# Designing a minibinder against a restriction endonuclease

The target is a bacterial restriction endonuclease, an enzyme that cuts DNA. The binding site centers on an exposed strand, with neighboring strands, a helix and loops around it. The binder is a 64-residue miniprotein with three helices and a strand.

Target sequence: MDPIFTLQWSEFVLAERLQEDLPKKHGYSVWIPLSRQEKGVDLAILRRRRDGTTKTVTLQVKASRTYRTSEPKREATQRHAFHTWFNRFEVPDEADFILLFGQYAPDVARTRNVGPHWYKDMTLLFTNHEMKELISNCRTVGGKEDRMFAFGFDDDSKIVQVRGDAGRGQRDFTPYLLSNRLDLLRNALDA

Starting binder: MSDKIQKLFEELNKEYPEESRPIRKKLKKKSGYTIVVPVDNFEDVKKRLNELQQKEIKEIREKE

A model of the two together, with the target as the first chain:
Amino acid sequence: MDPIFTLQWSEFVLAERLQEDLPKKHGYSVWIPLSRQEKGVDLAILRRRRDGTTKTVTLQVKASRTYRTSEPKREATQRHAFHTWFNRFEVPDEADFILLFGQYAPDVARTRNVGPHWYKDMTLLFTNHEMKELISNCRTVGGKEDRMFAFGFDDDSKIVQVRGDAGRGQRDFTPYLLSNRLDLLRNALDA
Amino acid sequence: MSDKIQKLFEELNKEYPEESRPIRKKLKKKSGYTIVVPVDNFEDVKKRLNELQQKEIKEIREKE
């Protein structure tokens, strides 16, 4: 007998993080939709406003593994210690926002950490439109549709695109970090 | 899907009617029931669902 529903660990982690950043004392609550069928929405955020009205936004989460770069490239336009890649996906209309989550899963056999950036996740927040635009412009160096896009980073101060930009250079996605875009969520829930 | 699980979904949807309605309106789904659970209650809901599933499996095996 199959499980009734599935929730990836990444979705739960992000739900808890969002609730911490959007606290209940300010009227925010984070909700997890559970369904037997494939769904386009993994999280929802509700704001009960002081006038008694309620606003809601929906989010899809795409999680991928973050890999440590063993030998950073010298010829790259920018060095990076970590990279995270995603397959192209169809962006669901019912998701107001998309969260891209890069999880670092270190080797279980290792017991030593390599410093303060050892267990670094990457979380990027896009509007539905922004994500559709990125995907529609996802190109190889030769100008053909690329099946994947990817980001490189050393820490949370600089996130660059390293695949899917037709080789134009490393677009800066640092402004898309969730920590830099929480007001986007607050404004959507306060409007 | 088991009738017991379906009833649990219906009960959970009744626990949060004002919160679940606007969220469910934004969801696209092709079949079945969708519930919305606050993150704080997720582990309890997961446990209740797992218990019903295990009970149903045990009952099927005992009828053989």
């Amino acid at each position: 007998m199959d499980p009734i529903f599935t929730l990836q660990w990444s979705e739960f982690v992000l739900a808890e993080r969002l609730q911490e950043d959007l606290p209940k004392k300010h009227g925010y609550s984070v909700w997890i939709p559970l369904s037997r069928q494939e769904k386009g929405v993994d999280l929802a955020i509700l704001r009960r406003r002081r006038d008694g009205t309620t606003k809601t936004v929906t989010l899809q989460v795409k999680a991928s593994r973050t890999y440590r770069t063993s030998e950073p490239k010298r010829e790259a336009t920018q060095r990076h210690a970590f990279h995270t890649w995603f397959n192209r996906f169809e962006v669901p209309d019912e998701a107001d926002f998309i969260l891209l989550f890069g999880q670092y899963a270190p080797d279980v056999a290792r017991t030593r950490n390599v410093g303060p950036h050892w267990y670094k996740d990457m979380t990027l927040l896009f509007t539905n439109h922004e994500m559709k635009e990125l995907i529609s412009n996802c190109r190889t160096v030769g100008g053909k549709e690329d099946r994947m896009f990817a980001f490189g980073f050393d820490d949370d101060s600089k996130i660059v695109q390293v695949r899917g930009d037709a080789g134009r250079g490393q677009r800066d996605f640092t402004p898309y970090l969730l920590s830099n875009r929480l007001d986007l969520l607050r404004n959507a829930l306060d409007a | 899907m088991s009738d017991k699980i379906q009833k649990l979904f219906e009960e959970l949807n009744k626990e949060y009617p004002e919160e679940s309605r606007p969220i469910r309106k934004k969801l696209k789904k092709k079949s079945g029931y969708t519930i919305v659970v606050p993150v704080d209650n997720f582990e309890d809901v997961k446990k209740r669902l797992n218990e019903l599933q295990q009970k149903e499996i045990k009952e099927i095996r005992e009828k053989e």

All structures here, and all judgments of whether binding rises, falls or holds, are computed rather than measured. Each trial makes substitutions in the binder and compares the result with the baseline, the best design so far.

## Y33→D

Is Y33→D an upgrade for binding? Yes, the model predicts an upgrade.

In the binder loop before the strand, tyrosine only grazes target L34, S35 and R36. With aspartate, the backbone hydrogen-bonds to target S35 and R36, and binder F9 also reaches R36. The smaller residue may let the loop settle against the target. D33 enters the baseline.

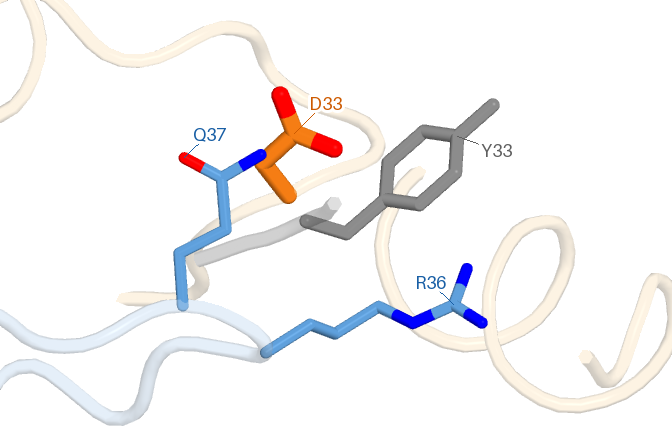
Y33→D near target R36 and Q37, with the old side chain gray, the new one orange and target residues blue. Here and below, any dashes link polar atoms that lie close in one sampled model; the text counts only contacts that most of the models share.

## V36→A and F42→Y

Would you keep the variant with V36→A and F42→Y, or drop it? Keep it; predicted binding improves.

On the binder strand, alanine loosens valine's contact with target W31. In the third helix, tyrosine retains phenylalanine's packing against target L7, F12, I32 and L34, and adds a hydrogen bond to the L7 backbone. That bond is a plausible source of the gain, though neither substitution is tested alone. Both carry forward.

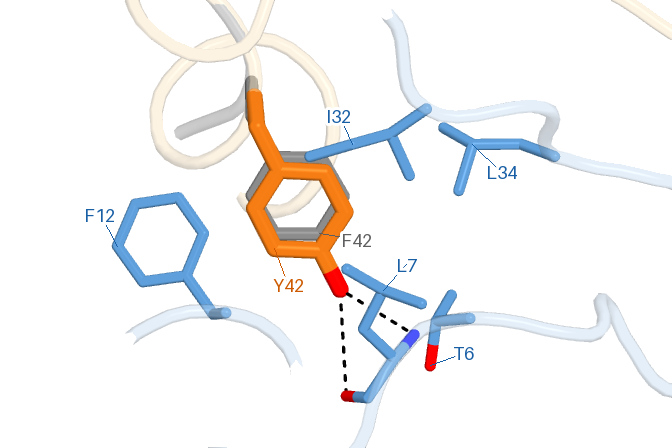
F42→Y among target T6, L7, F12, I32 and L34.

## M1→Q, P22→W and K26→E

Do M1→Q, P22→W and K26→E make a weaker or stronger partner? Much weaker, the prediction suggests.

Binder position 1 makes little contact either way. In the second helix, tryptophan gains packing against target L46 and T54, but glutamate loses lysine's salt bridge to target D96. Bringing like charges together may be costly, although the tryptophan's bulk could also contribute. The baseline stands.

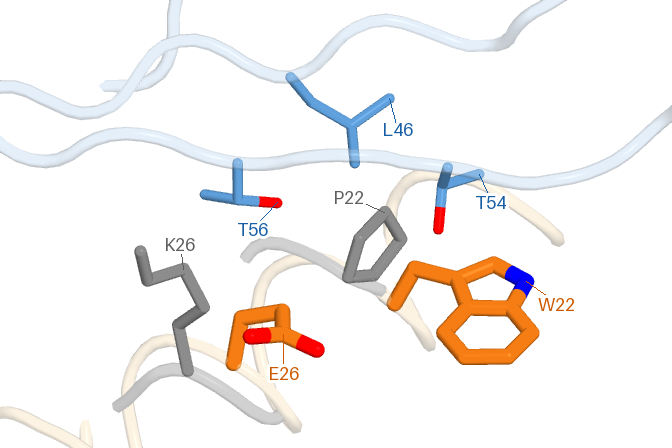
K26→E and P22→W near target L46, T54 and T56, with the old binder overlaid on the new pose.

## I35→Y

How does I35→Y change affinity? It is predicted to lower it sharply.

In the baseline, this binder strand residue pairs its backbone with target L34 and rests its side chain there too. The variant cannot be placed reliably, so its contacts are unknown. An aromatic ring may be too large where the strands meet. I35 stays.

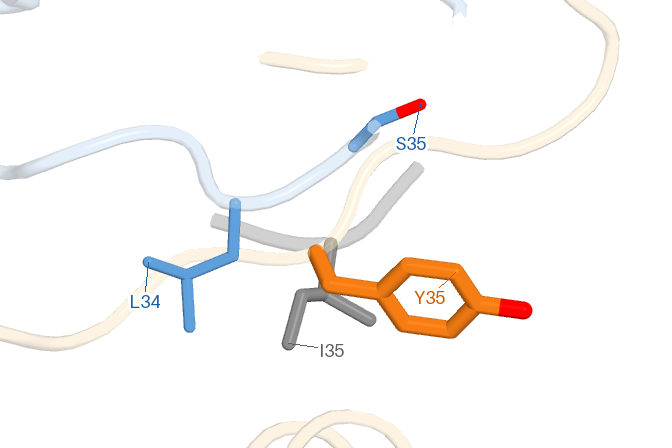
I35→Y beside target L34 and S35.

## E19→M and I35→R

True or false: E19→M with I35→R would favor binding. False; the pair is expected to disfavor it strongly.

Binder E19, in the second helix, lies against target W31 and L46 and forms a salt bridge with R48. Methionine cannot supply that charge, while arginine puts a long, charged chain beside hydrophobic target L34. Either could hurt, but the model finds no dependable pose to show which. Neither is kept.

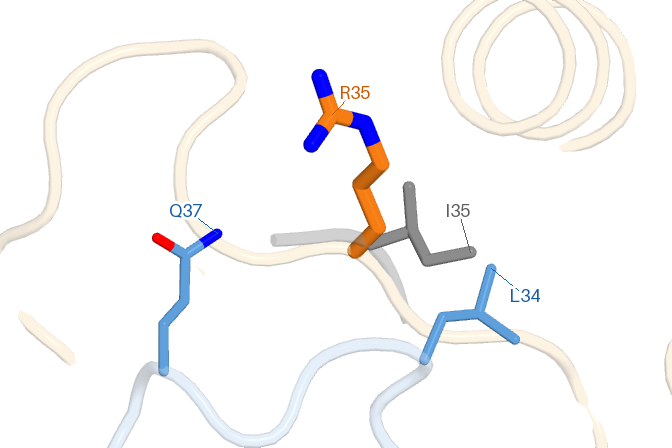
I35→R near target L34 and Q37.

## M1→L and F9→H

Are M1→L and F9→H an upgrade? No, they are a large predicted downgrade.

Binder M1 has no lasting contact in the baseline, whereas F9, in the first helix, lies against target I4 and R36. The smaller, more polar histidine may cover that patch poorly. With two substitutions and an uncertain pose, this remains a guess. The baseline is unchanged.

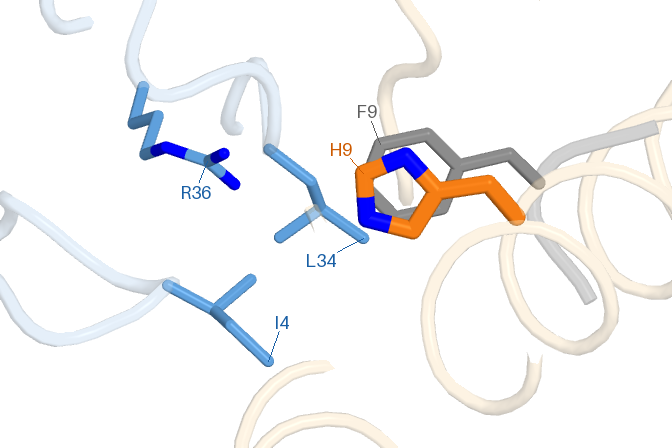
F9→H near target I4, L34 and R36.

## I23→V and L49→R

Would you keep the variant with I23→V and L49→R? Drop it; modelled binding suffers badly.

From the second helix, binder I23 covers target W31, A44 and L46, and valine would have less reach. L49, in the third helix, only brushes target I4 and L34, but arginine would bring charge into greasy surroundings. No trustworthy pose emerges to separate these explanations.

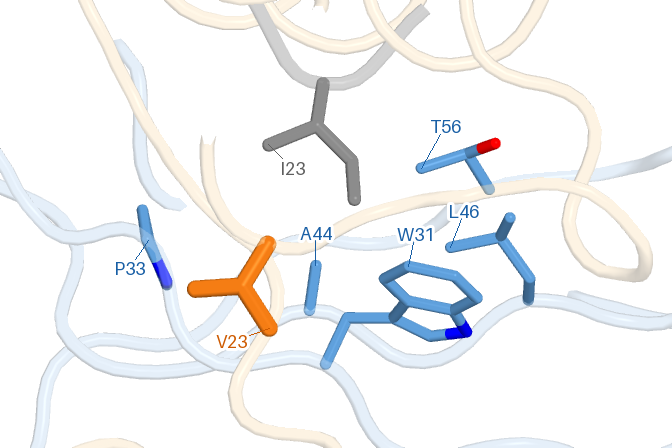
I23→V near target W31, P33, A44, L46 and T56, with the variant overlaid on the earlier pose.

## V39→A and D40→L

Is the variant with V39→A and D40→L a weaker or stronger partner? Far weaker, by prediction.

At the start of the third helix, binder V39 nestles among target F12, A15, E16, Q19, V30 and I32, while D40 forms a salt bridge with target K24. Alanine would probably underfill the pocket, and leucine removes the charge. The variant's placement is unresolved, and both original residues stay.

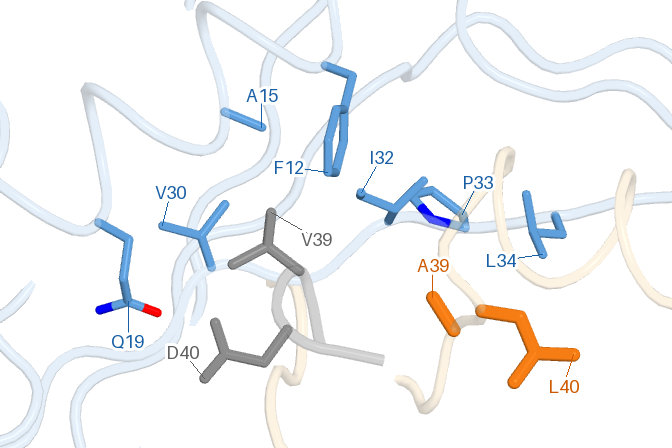
V39→A and D40→L near target F12, A15, Q19, V30, I32, P33 and L34, with the variant overlaid on the earlier pose.

## P22→A and E43→G

How do P22→A and E43→G change affinity? They raise it, according to the model.

Binder position 22 skims target T56 before and after, and glycine gives up glutamate's contact with target F12. Elsewhere, binder D33 gains hydrogen bonds to target S35 and R36, while binder E19 loses its salt bridge. The contacts offer no clear explanation, though replacing proline may steady the second helix. Both substitutions join the baseline.

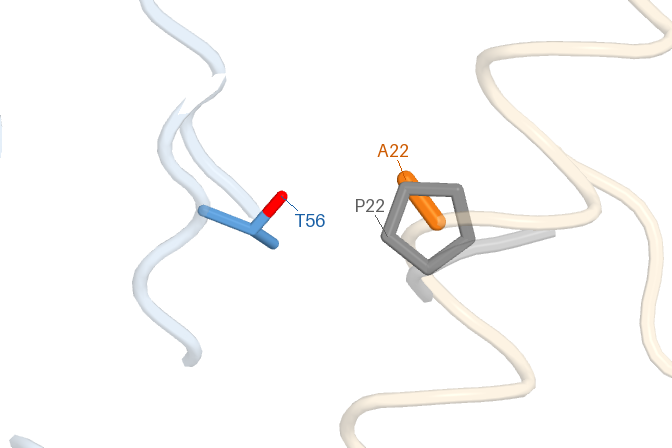
P22→A beside target T56.

## A36→Y and E56→D

True or false: A36→Y with E56→D would favor binding. False; predicted binding falls steeply.

Tyrosine extends the binder strand's contact from target W31 to I32, P33 and E38. However, binder Q6 and F9 lose hold of target R36, and the shorter aspartate in the third helix no longer reaches target M1. The ring may displace other parts of the binder, so extra local contact need not help. Neither substitution is retained.

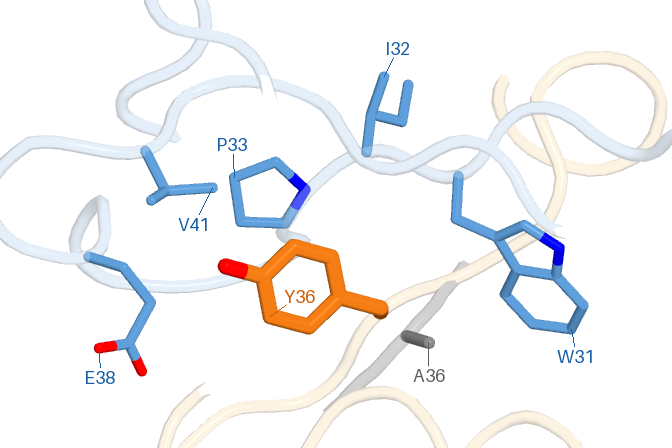
A36→Y among target W31, I32, P33, E38 and V41.

## I35→V and Y42→E

Are I35→V and Y42→E an upgrade? No, the computed result is a downgrade.

Valine preserves the binder's backbone pairing with target L34 and packs against it. Glutamate still touches target F12 and I32, but loses tyrosine's packing and hydrogen bond at L7. A charge in this hydrophobic pocket seems the likelier problem. The baseline holds.

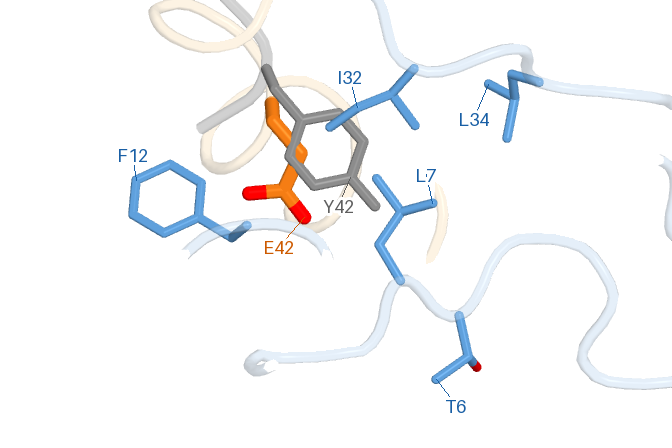
Y42→E among target T6, L7, F12, I32 and L34.

## E19→D, L27→D and Y42→F

Would you keep the variant with E19→D, L27→D and Y42→F? Drop it; binding is predicted to suffer heavily.

In the baseline, binder E19 lies on target W31 and L46, and binder L27 on target V41 and E94. Short, charged aspartates seem poor replacements, especially near the acidic E94. Phenylalanine lacks the hydroxyl for bonding to target L7, though it fit the starting design. The pose is too uncertain to assign blame.

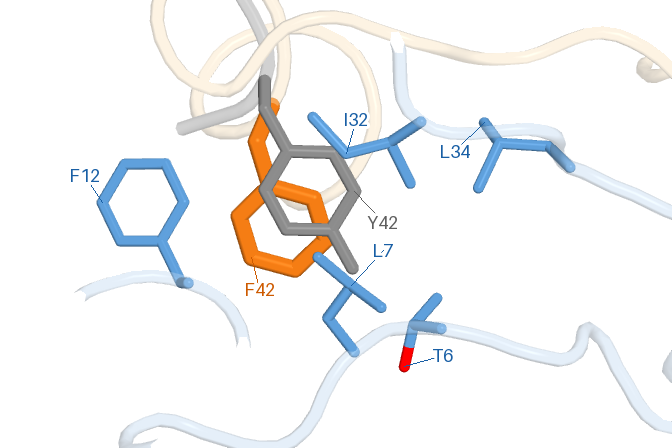
Y42→F near target T6, L7, F12, I32 and L34, with the variant overlaid on the earlier pose.

## D40→E

Is the D40→E variant a weaker or stronger partner? Apparently neither, as modelled.

Both acids form the salt bridge with target K24, suggesting that this binder position tolerates the extra length. D40 stays in the baseline.

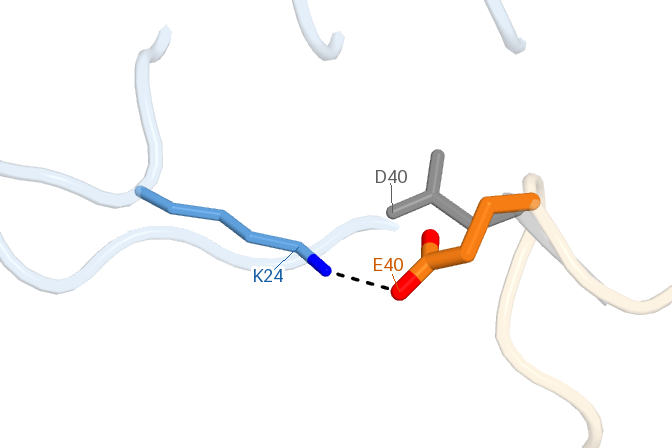
D40→E beside target K24.

## Q6→E and K29→L

How do Q6→E and K29→L change affinity? They are expected to lower it greatly.

In the binder's first helix, glutamate turns a hydrogen bond with target R36 into a salt bridge. In the loop, leucine touches target K39, where lysine had no stable partner. Both look reasonable, and although binder D33's hydrogen bonds rearrange, the contacts do not explain the loss. Neither is adopted.

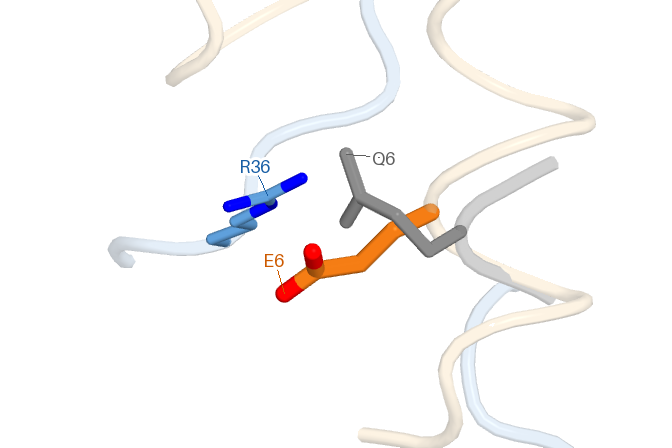
Q6→E beside target R36.

## S20→N, I35→V and N50→D

True or false: S20→N, I35→V and N50→D would together favor binding. True, the model predicts.

Asparagine, in the binder's second helix, just reaches target W31, while position 50 in the third stays out of contact. Valine keeps the strand pairing and adds packing on target L34, which binder Y42 also regains. A snugger fit around L34 may help, but no single substitution can take the credit. All three carry forward.

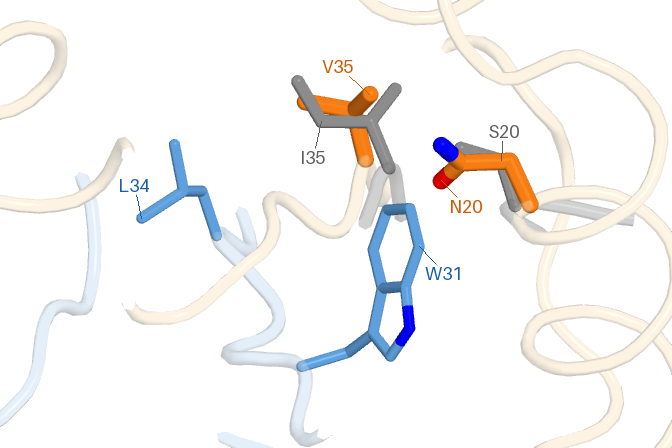
I35→V and S20→N near target W31 and L34.

## K28→G and D40→E

Are K28→G and D40→E an upgrade? No, they are a predicted sideways move.

Neither lysine nor glycine at binder loop position 28 holds a lasting target contact, and glutamate again preserves the salt bridge to target K24. The baseline remains.

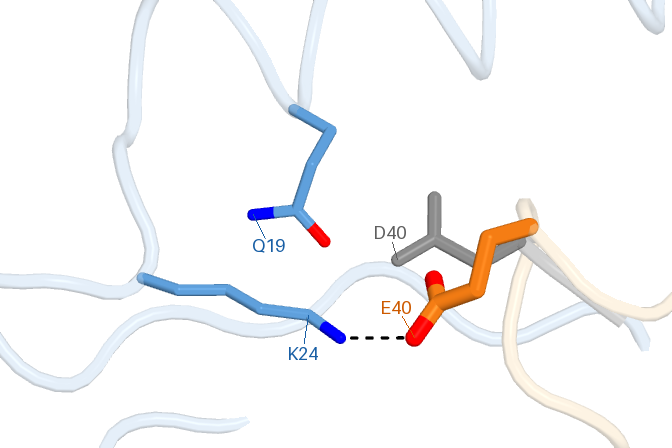
D40→E near target Q19 and K24.

## What this target wants

The best design carries S20→N, P22→A, Y33→D, I35→V, V36→A, F42→Y, E43→G and N50→D. It is predicted to bind far better than the start, with a confidently modelled interface.

Final binder: MSDKIQKLFEELNKEYPEENRAIRKKLKKKSGDTVAVPVDNYGDVKKRLDELQQKEIKEIREKE

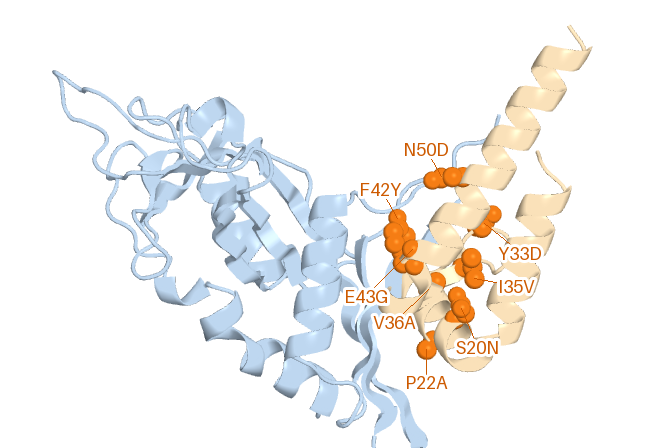
The final complex, with the target pale blue, the binder pale orange and side chains that differ from the start as orange spheres.

The predictions favor backbone pairing between binder positions 33 to 39 and the target stretch from V30 to R36. Compact side chains suit this run: aspartate at 33, valine or isoleucine at 35, alanine at 36 and valine at 39.

Around it, they favor hydrophobic cover. Binder Y42 fills the pocket by target L7 and F12 while bonding to the backbone, binder I23 covers target W31, binder L27 meets target V41, and binder F9 meets target I4 and R36. At the rim, the favored designs pair binder K26 with target D96, binder E18 with target R48, and either acid at binder position 40 with target K24.

The predictions argue against bulky residues at binder positions 35 and 36, charge at 27, 42 or 49, shrinking 23 or 39, and reversing the charge at 26. Apart from tyrosine at 35, these warnings come from combined substitutions, so each is tentative.